Molecular recognition of a CHAP domain-containing protein by a minibinder

The site on this CHAP domain-containing protein from Enterobacteriaceae consisted mostly of loops rich in histidine, serine and arginine. Such a surface poses a problem of polar recognition: groups that surrender their water need replacement partners at suitable distances and angles. All structures and binding changes described here were predicted by computation, and none was observed experimentally.

Target sequence: MTWDKYAAIRHAHDRAYSNSHHKCELFVKEAIIAGGVDIHPTPSAKDMGNALIQSGFYEVYGEPVAGDVAVINAIPGHPDGHVCIYDGQKWISDFRQRSLYPGDSYRRAHPAFKLYRHY

Starting binder sequence: MEEEFLRILEEYARREGEERIYEKFARGVRNDPEAREALRELLEEARNGELDPELATEWIEQVDDWAFRGTYTSSPAFFAAMLEALERFAQ

Folding the sequences together gives this model.
Amino acid sequence: MTWDKYAAIRHAHDRAYSNSHHKCELFVKEAIIAGGVDIHPTPSAKDMGNALIQSGFYEVYGEPVAGDVAVINAIPGHPDGHVCIYDGQKWISDFRQRSLYPGDSYRRAHPAFKLYRHY
Amino acid sequence: MEEEFLRILEEYARREGEERIYEKFARGVRNDPEAREALRELLEEARNGELDPELATEWIEQVDDWAFRGTYTSSPAFFAAMLEALERFAQ
């Protein structure tokens, strides 16, 4: 199975809302599937890291590149955490994000996150 | 509908002493399609009566993120003006 990160990014862009609809895990999972990688659903976004690893993604560090997926820990008021895919300039979940953190509450809390990349 | 909301918001922002923040917000909305689209979605849902209060708070933050270009320009008083303007806009 060949990973097509641009198909994944295109799928994410085509579906994204302007604001959060609390469906980041579903939308990112479906984008990954559109990129040619089978991935199992997870109950919460914060739990997607293991599913990503099982699907052939690996954890990376440093600056993101297009196709990377970020999994962001939960914070008070957002118990599911967050997940989004990088298009090379901006992050996309179920909505188009200006930055990695999807909102002001995340930016203030500055939770830990992990980046995942597929070969 | 975005310009109607901005006129209402200016009134409440002026009452709160936040005219300077309002001007930055309005400029952001007028100059950034992402800010305008996010605001439009918020206003449409508010008028339809389907926007729940917690979601409204979250979406205001998302509009602000675009309008203020990722800076922490807003204030508690401006946030209150946004909520009041949104409520009046939805009537």

The binder presented its third and fourth helices and the following loop to the site. The starting design served as the first lead, and every mutant was built from, and compared with, the current lead. All mutations were in the binder.

1. E37D/W59M was predicted to weaken binding greatly. D37, on helix 3, gained a salt bridge to target R96. On helix 4, W59 had packed against target N19 and H21 and hydrogen-bonded to the S20 backbone, whereas methionine kept only the N19 packing. Losing that polar link may have outweighed the new ion pair.

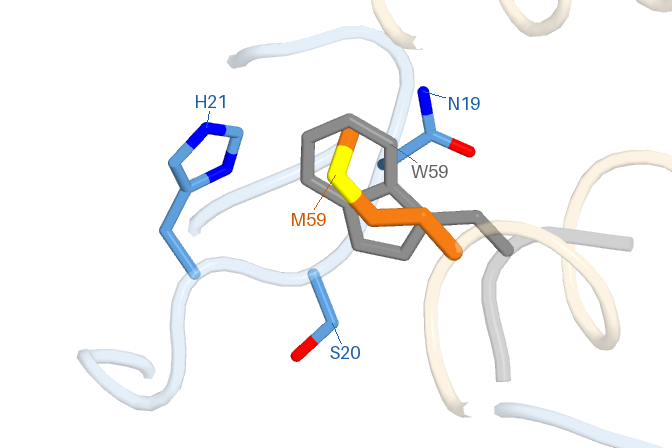
W59M beside target N19, S20 and H21, with the old side chain gray, the new one orange and target residues blue. The close-ups each come from a single predicted structure, whose polar contacts are dashed; the discussion ignores those that don't recur across predictions.

2. Owing to E34L/W66Y, the modelled complex weakened. L34, on helix 3, lay against target R98 but could not reproduce the glutamate's salt bridge to R96. On helix 4, tyrosine gained backbone hydrogen bonds but gave up tryptophan's packing on target K90 and Q97. Either the lost charge or the smaller ring could have been responsible.

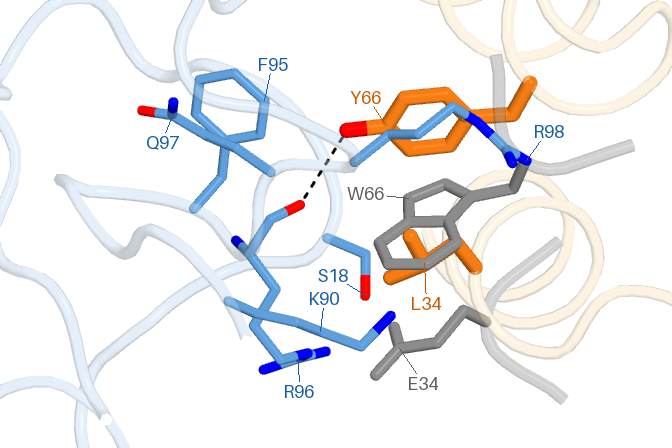
W66Y and E34L with target K90 and R96 to R98.

3. For L55Y/Q62L, both on helix 4, the predicted consequence was a large loss. Q62 had packed on target N19, S20 and F95 and hydrogen-bonded to the S20 backbone, which a leucine side chain cannot do. L55 had only grazed target S20 and H22. No reliable pose emerged, so the new contacts remained unknown.

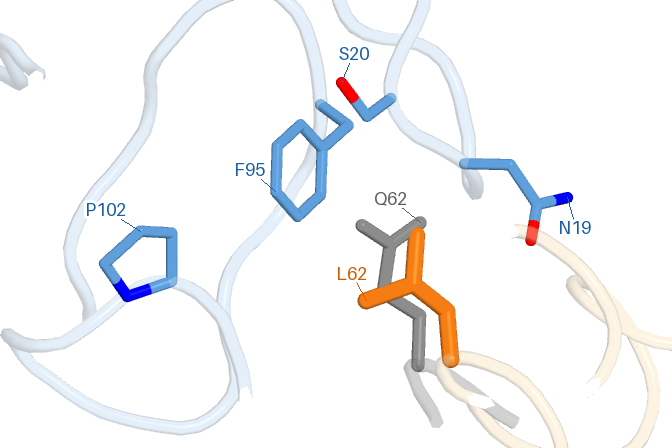
Q62L near target N19, S20, F95 and P102.

4. The E41Y/D65Y mutant was computed to be a far weaker binder than the current lead, and its placement was uncertain. E41, on helix 3, had hydrogen-bonded to target S18, N19 and H21, while D65, on helix 4, had paired with target R107. Replacing both carboxylates with bulky neutral rings plausibly disrupted these interactions.

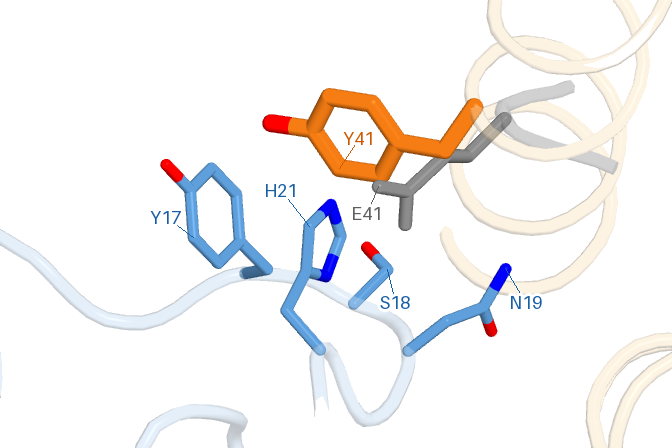
E41Y near target Y17, S18, N19 and H21.

5. With E37D/L42F, the interface was expected to bind worse. D37 again formed a salt bridge with target R96, while F42, on helix 3, scarcely reached target N19, like the leucine before it. Binder E45 replaced E41 as hydrogen-bond partner of target H21, and binder E34 lost its packing on R96. These exchanges did not clearly explain the decline.

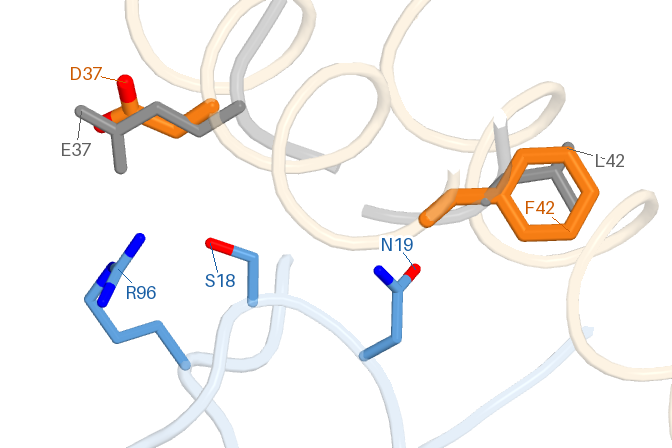
E37D and L42F with target S18, N19 and R96.

6. W66Q/R69K sharply reduced predicted binding and left no dependable model of the complex. Glutamine lacked the broad ring that had covered target K90, Q97 and R98. Lysine preserved the charge at loop position 69, which had bonded to target R98 through its backbone. The tryptophan therefore seemed the likelier loss, although the mutations were not separated.

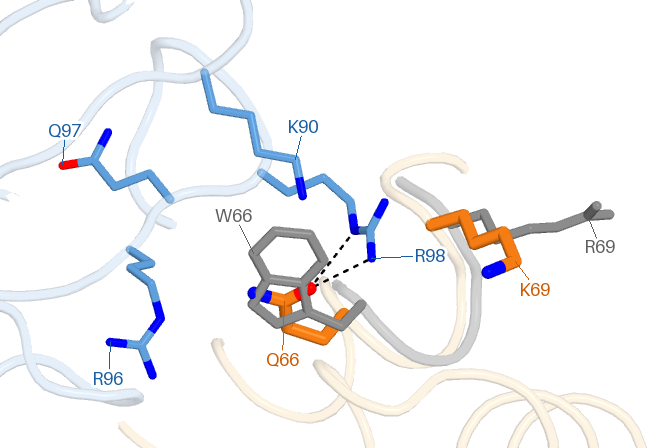
W66Q and R69K with target K90, R96, Q97 and R98.

7. With W59N/R69E, the modelled complex strengthened greatly. The small amide of N59 retained the packing on target N19 and the hydrogen bond to the S20 backbone, while binder E45 and L55 took over packing on target H21. E69 kept the backbone bond to target R98, and its reversed charge may have suited the nearby arginines. Neither mutation could be credited alone, and both were carried forward in the new lead.

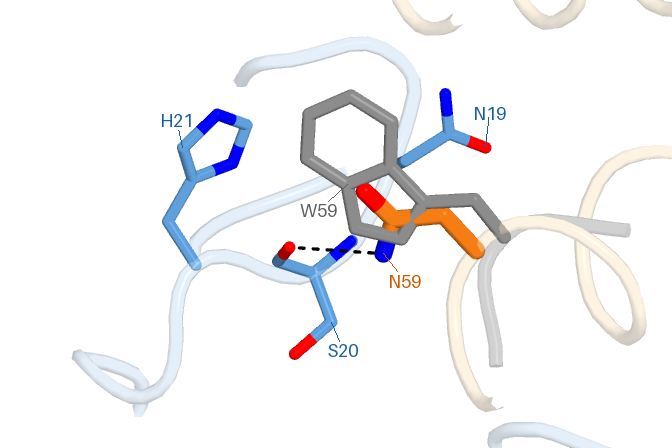
W59N beside target N19, S20 and H21.

8. For E45Y/W66R, the prediction was a steep loss of binding. Y45, on helix 3, preserved the glutamate's packing and hydrogen bond with target H21. R66 reached the backbone of target S18 and R96 but abandoned the packing on K90, Q97 and R98, and binder E34 lost its salt bridge to R96. A cation was probably a poor substitute for an aromatic ring among these basic residues.

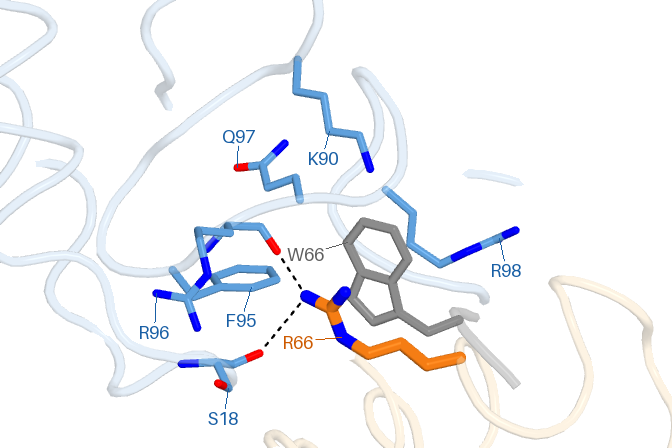
W66R with target S18, K90 and F95 to R98.

9. The E41R/G70R mutant was predicted to be much the weaker binder and could not be positioned with confidence. E41 had packed on target Y17 and S18 and accepted hydrogen bonds from S18 and N19, a role unsuited to arginine, a donor. Loop residue G70 had lain at the fringe of target R98 and R107, where added positive charge may have been repelled.

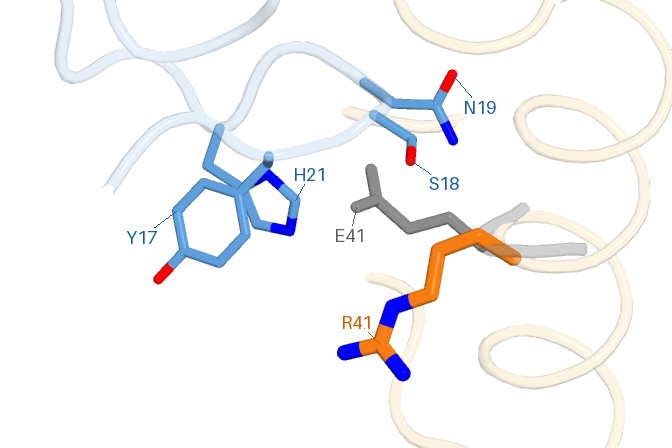
E41R near target Y17, S18, N19 and H21.

10. The E45H/N59Q interface was computed to bind far worse. H45 still packed on and hydrogen-bonded to target H21, and Q59 still engaged target N19 and the S20 backbone. Binder L55 lost its packing on H21, while binder E58 gained a bond to S20. Glutamine's extra methylene may have strained the fit, but the contacts hardly accounted for so large an effect.

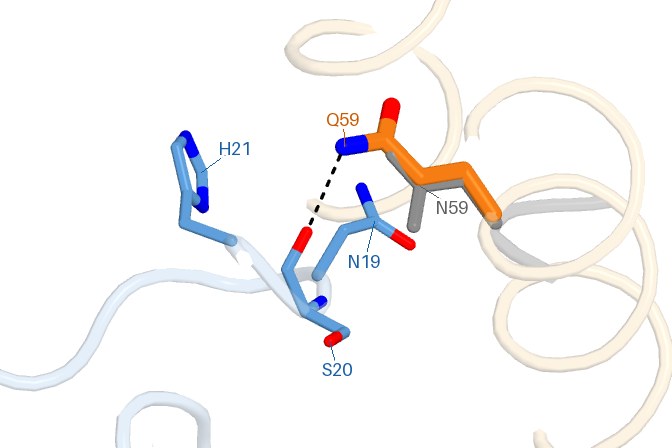
N59Q beside target N19, S20 and H21.

11. N59R/E69G severely weakened predicted binding, and no trustworthy pose was obtained. A long cation replaced the compact amide that had fitted against target N19 and S20. Glycine removed the negative charge near target R98 and probably loosened the binder's loop. Either change could have contributed.

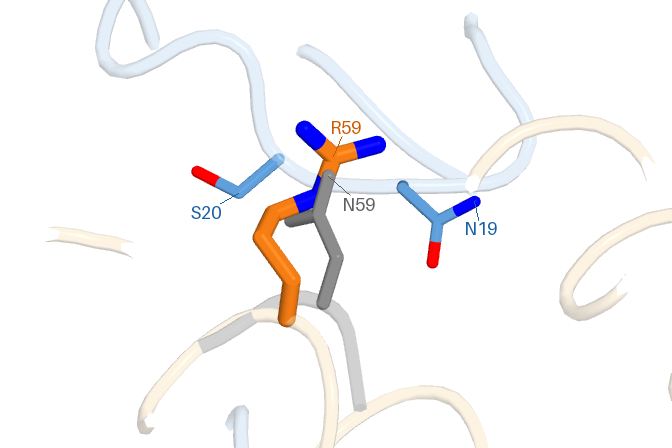
N59R near target N19 and S20.

12. Owing to E45M/Q62N, the computed complex strengthened. M45 packed on target H21 without the former hydrogen bond, which binder E41 now supplied. N62 exchanged glutamine's bond to the target S20 backbone for bonds to the S18 backbone and N19, while still packing on N19 and F95. The shorter amide may have matched this loop better, though its share was not isolated. This mutant became the current lead.

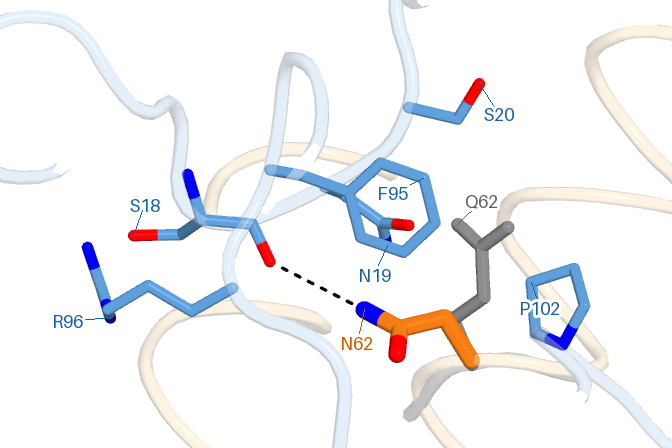
Q62N with target S18 to S20, F95, R96 and P102.

13. The modelled consequence of L42I/L55A was a loss of affinity. I42 gained packing on target N19. However, L55 had by now settled against target S20, H21 and H22, and alanine retained only the packing on H22. Binder E54 also lost its packing on target H22 and H78. Poorer coverage of these histidines offered a plausible explanation.

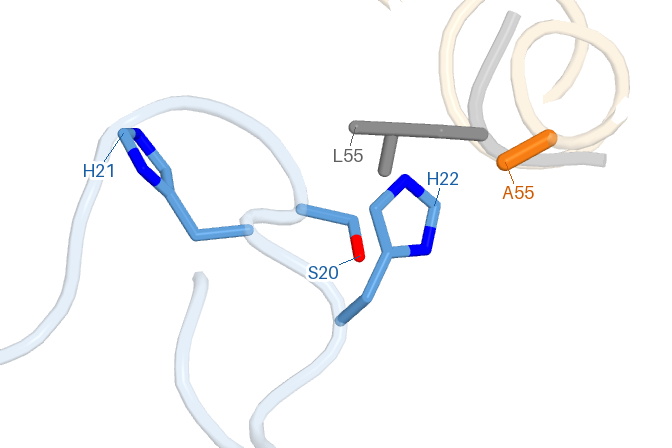
L55A beside target S20, H21 and H22.

14. The E34Q/D65R mutant was expected to bind far more weakly than the current lead. Neutral Q34 forfeited the salt bridge to target R96. R65 packed on target R98 and R107, but set a positive charge against them where aspartate had paired with R107. Together, the mutations apparently undid the charge complementarity of this region.

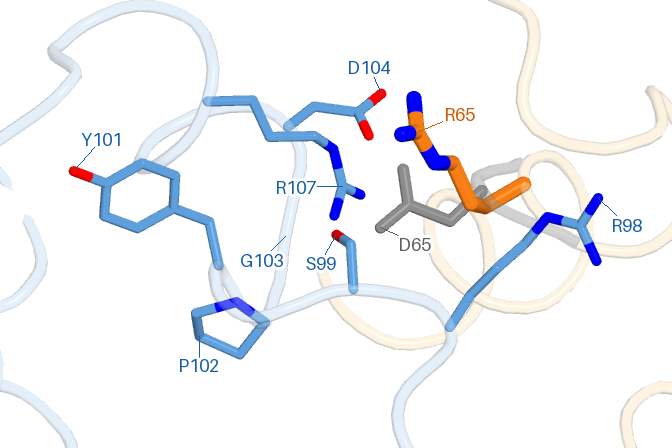
D65R with target R98, R107 and neighboring residues.

15. With E58F/T73L, the interface was predicted to bind about as well as before. On helix 4, E58 had hydrogen-bonded to target S20, H22 and H78. Phenylalanine instead packed on target S20, H78, H82, F95, P102 and Y106, so nonpolar burial may have offset the lost bonds. Loop position 73 made no persistent target contact in either form. The current lead was retained.

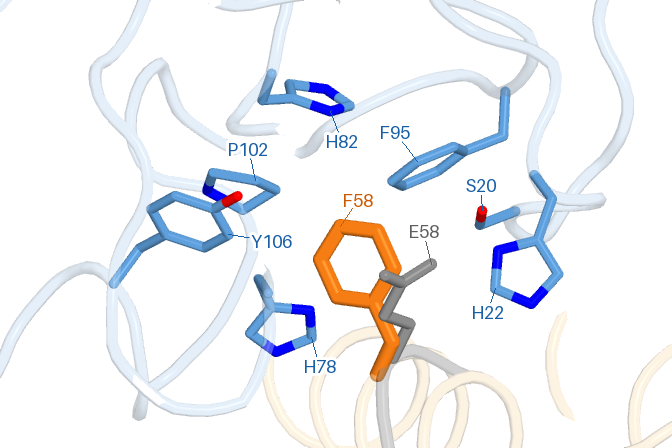
E58F with target S20, H22, H78, H82, F95, P102 and Y106.

16. N59M/N62S weakened predicted binding. M59 kept its packing and backbone bond with target N19 but lost the other hydrogen bonds to N19 and S20. S62 still bonded to N19, yet no longer bonded to target S18 or packed on N19 and F95. Removing both amides seemed to leave the target loop less well satisfied.

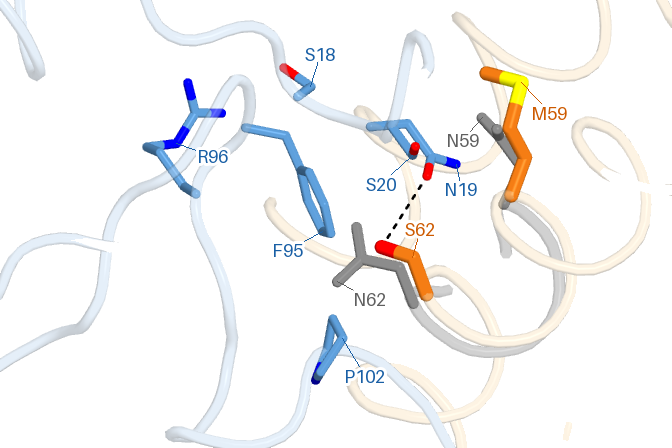
N62S and N59M with target S18 to S20, F95, R96 and P102.

The best design overall was mutant 12, carrying E45M/W59N/Q62N/R69E. Its interface was modelled with confidence, and it was predicted to bind far better than the starting design.

Final binder sequence: MEEEFLRILEEYARREGEERIYEKFARGVRNDPEAREALRELLEMARNGELDPELATENIENVDDWAFEGTYTSSPAFFAAMLEALERFAQ

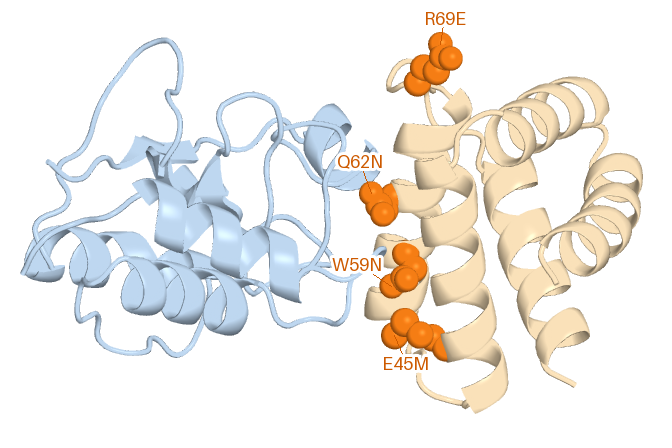
The whole final complex, with the target pale blue, the binder pale orange and side chains that differ from the start as orange spheres.

Because mutations came in pairs, the preferences at individual positions remained inferences. Against the target loop from Y17 to H22, the predictions favored closely fitted polar groups: glutamate at binder position 41 and asparagine at 59 and 62. Binder M45 and L55 supplied nonpolar cover for target H21, while position 58 tolerated either a hydrogen-bonding glutamate or a well-packed phenylalanine.

Against the basic part of the site, the predictions favored tryptophan at binder position 66, spanning target K90, Q97 and R98, with acidic residues around it: binder E34 and E37 for target R96, D65 for R107 and E69 near R98. They disfavored added positive charge facing this region, replacement of binder E41 or W66, trimming of L55, and side chains longer than asparagine at 59.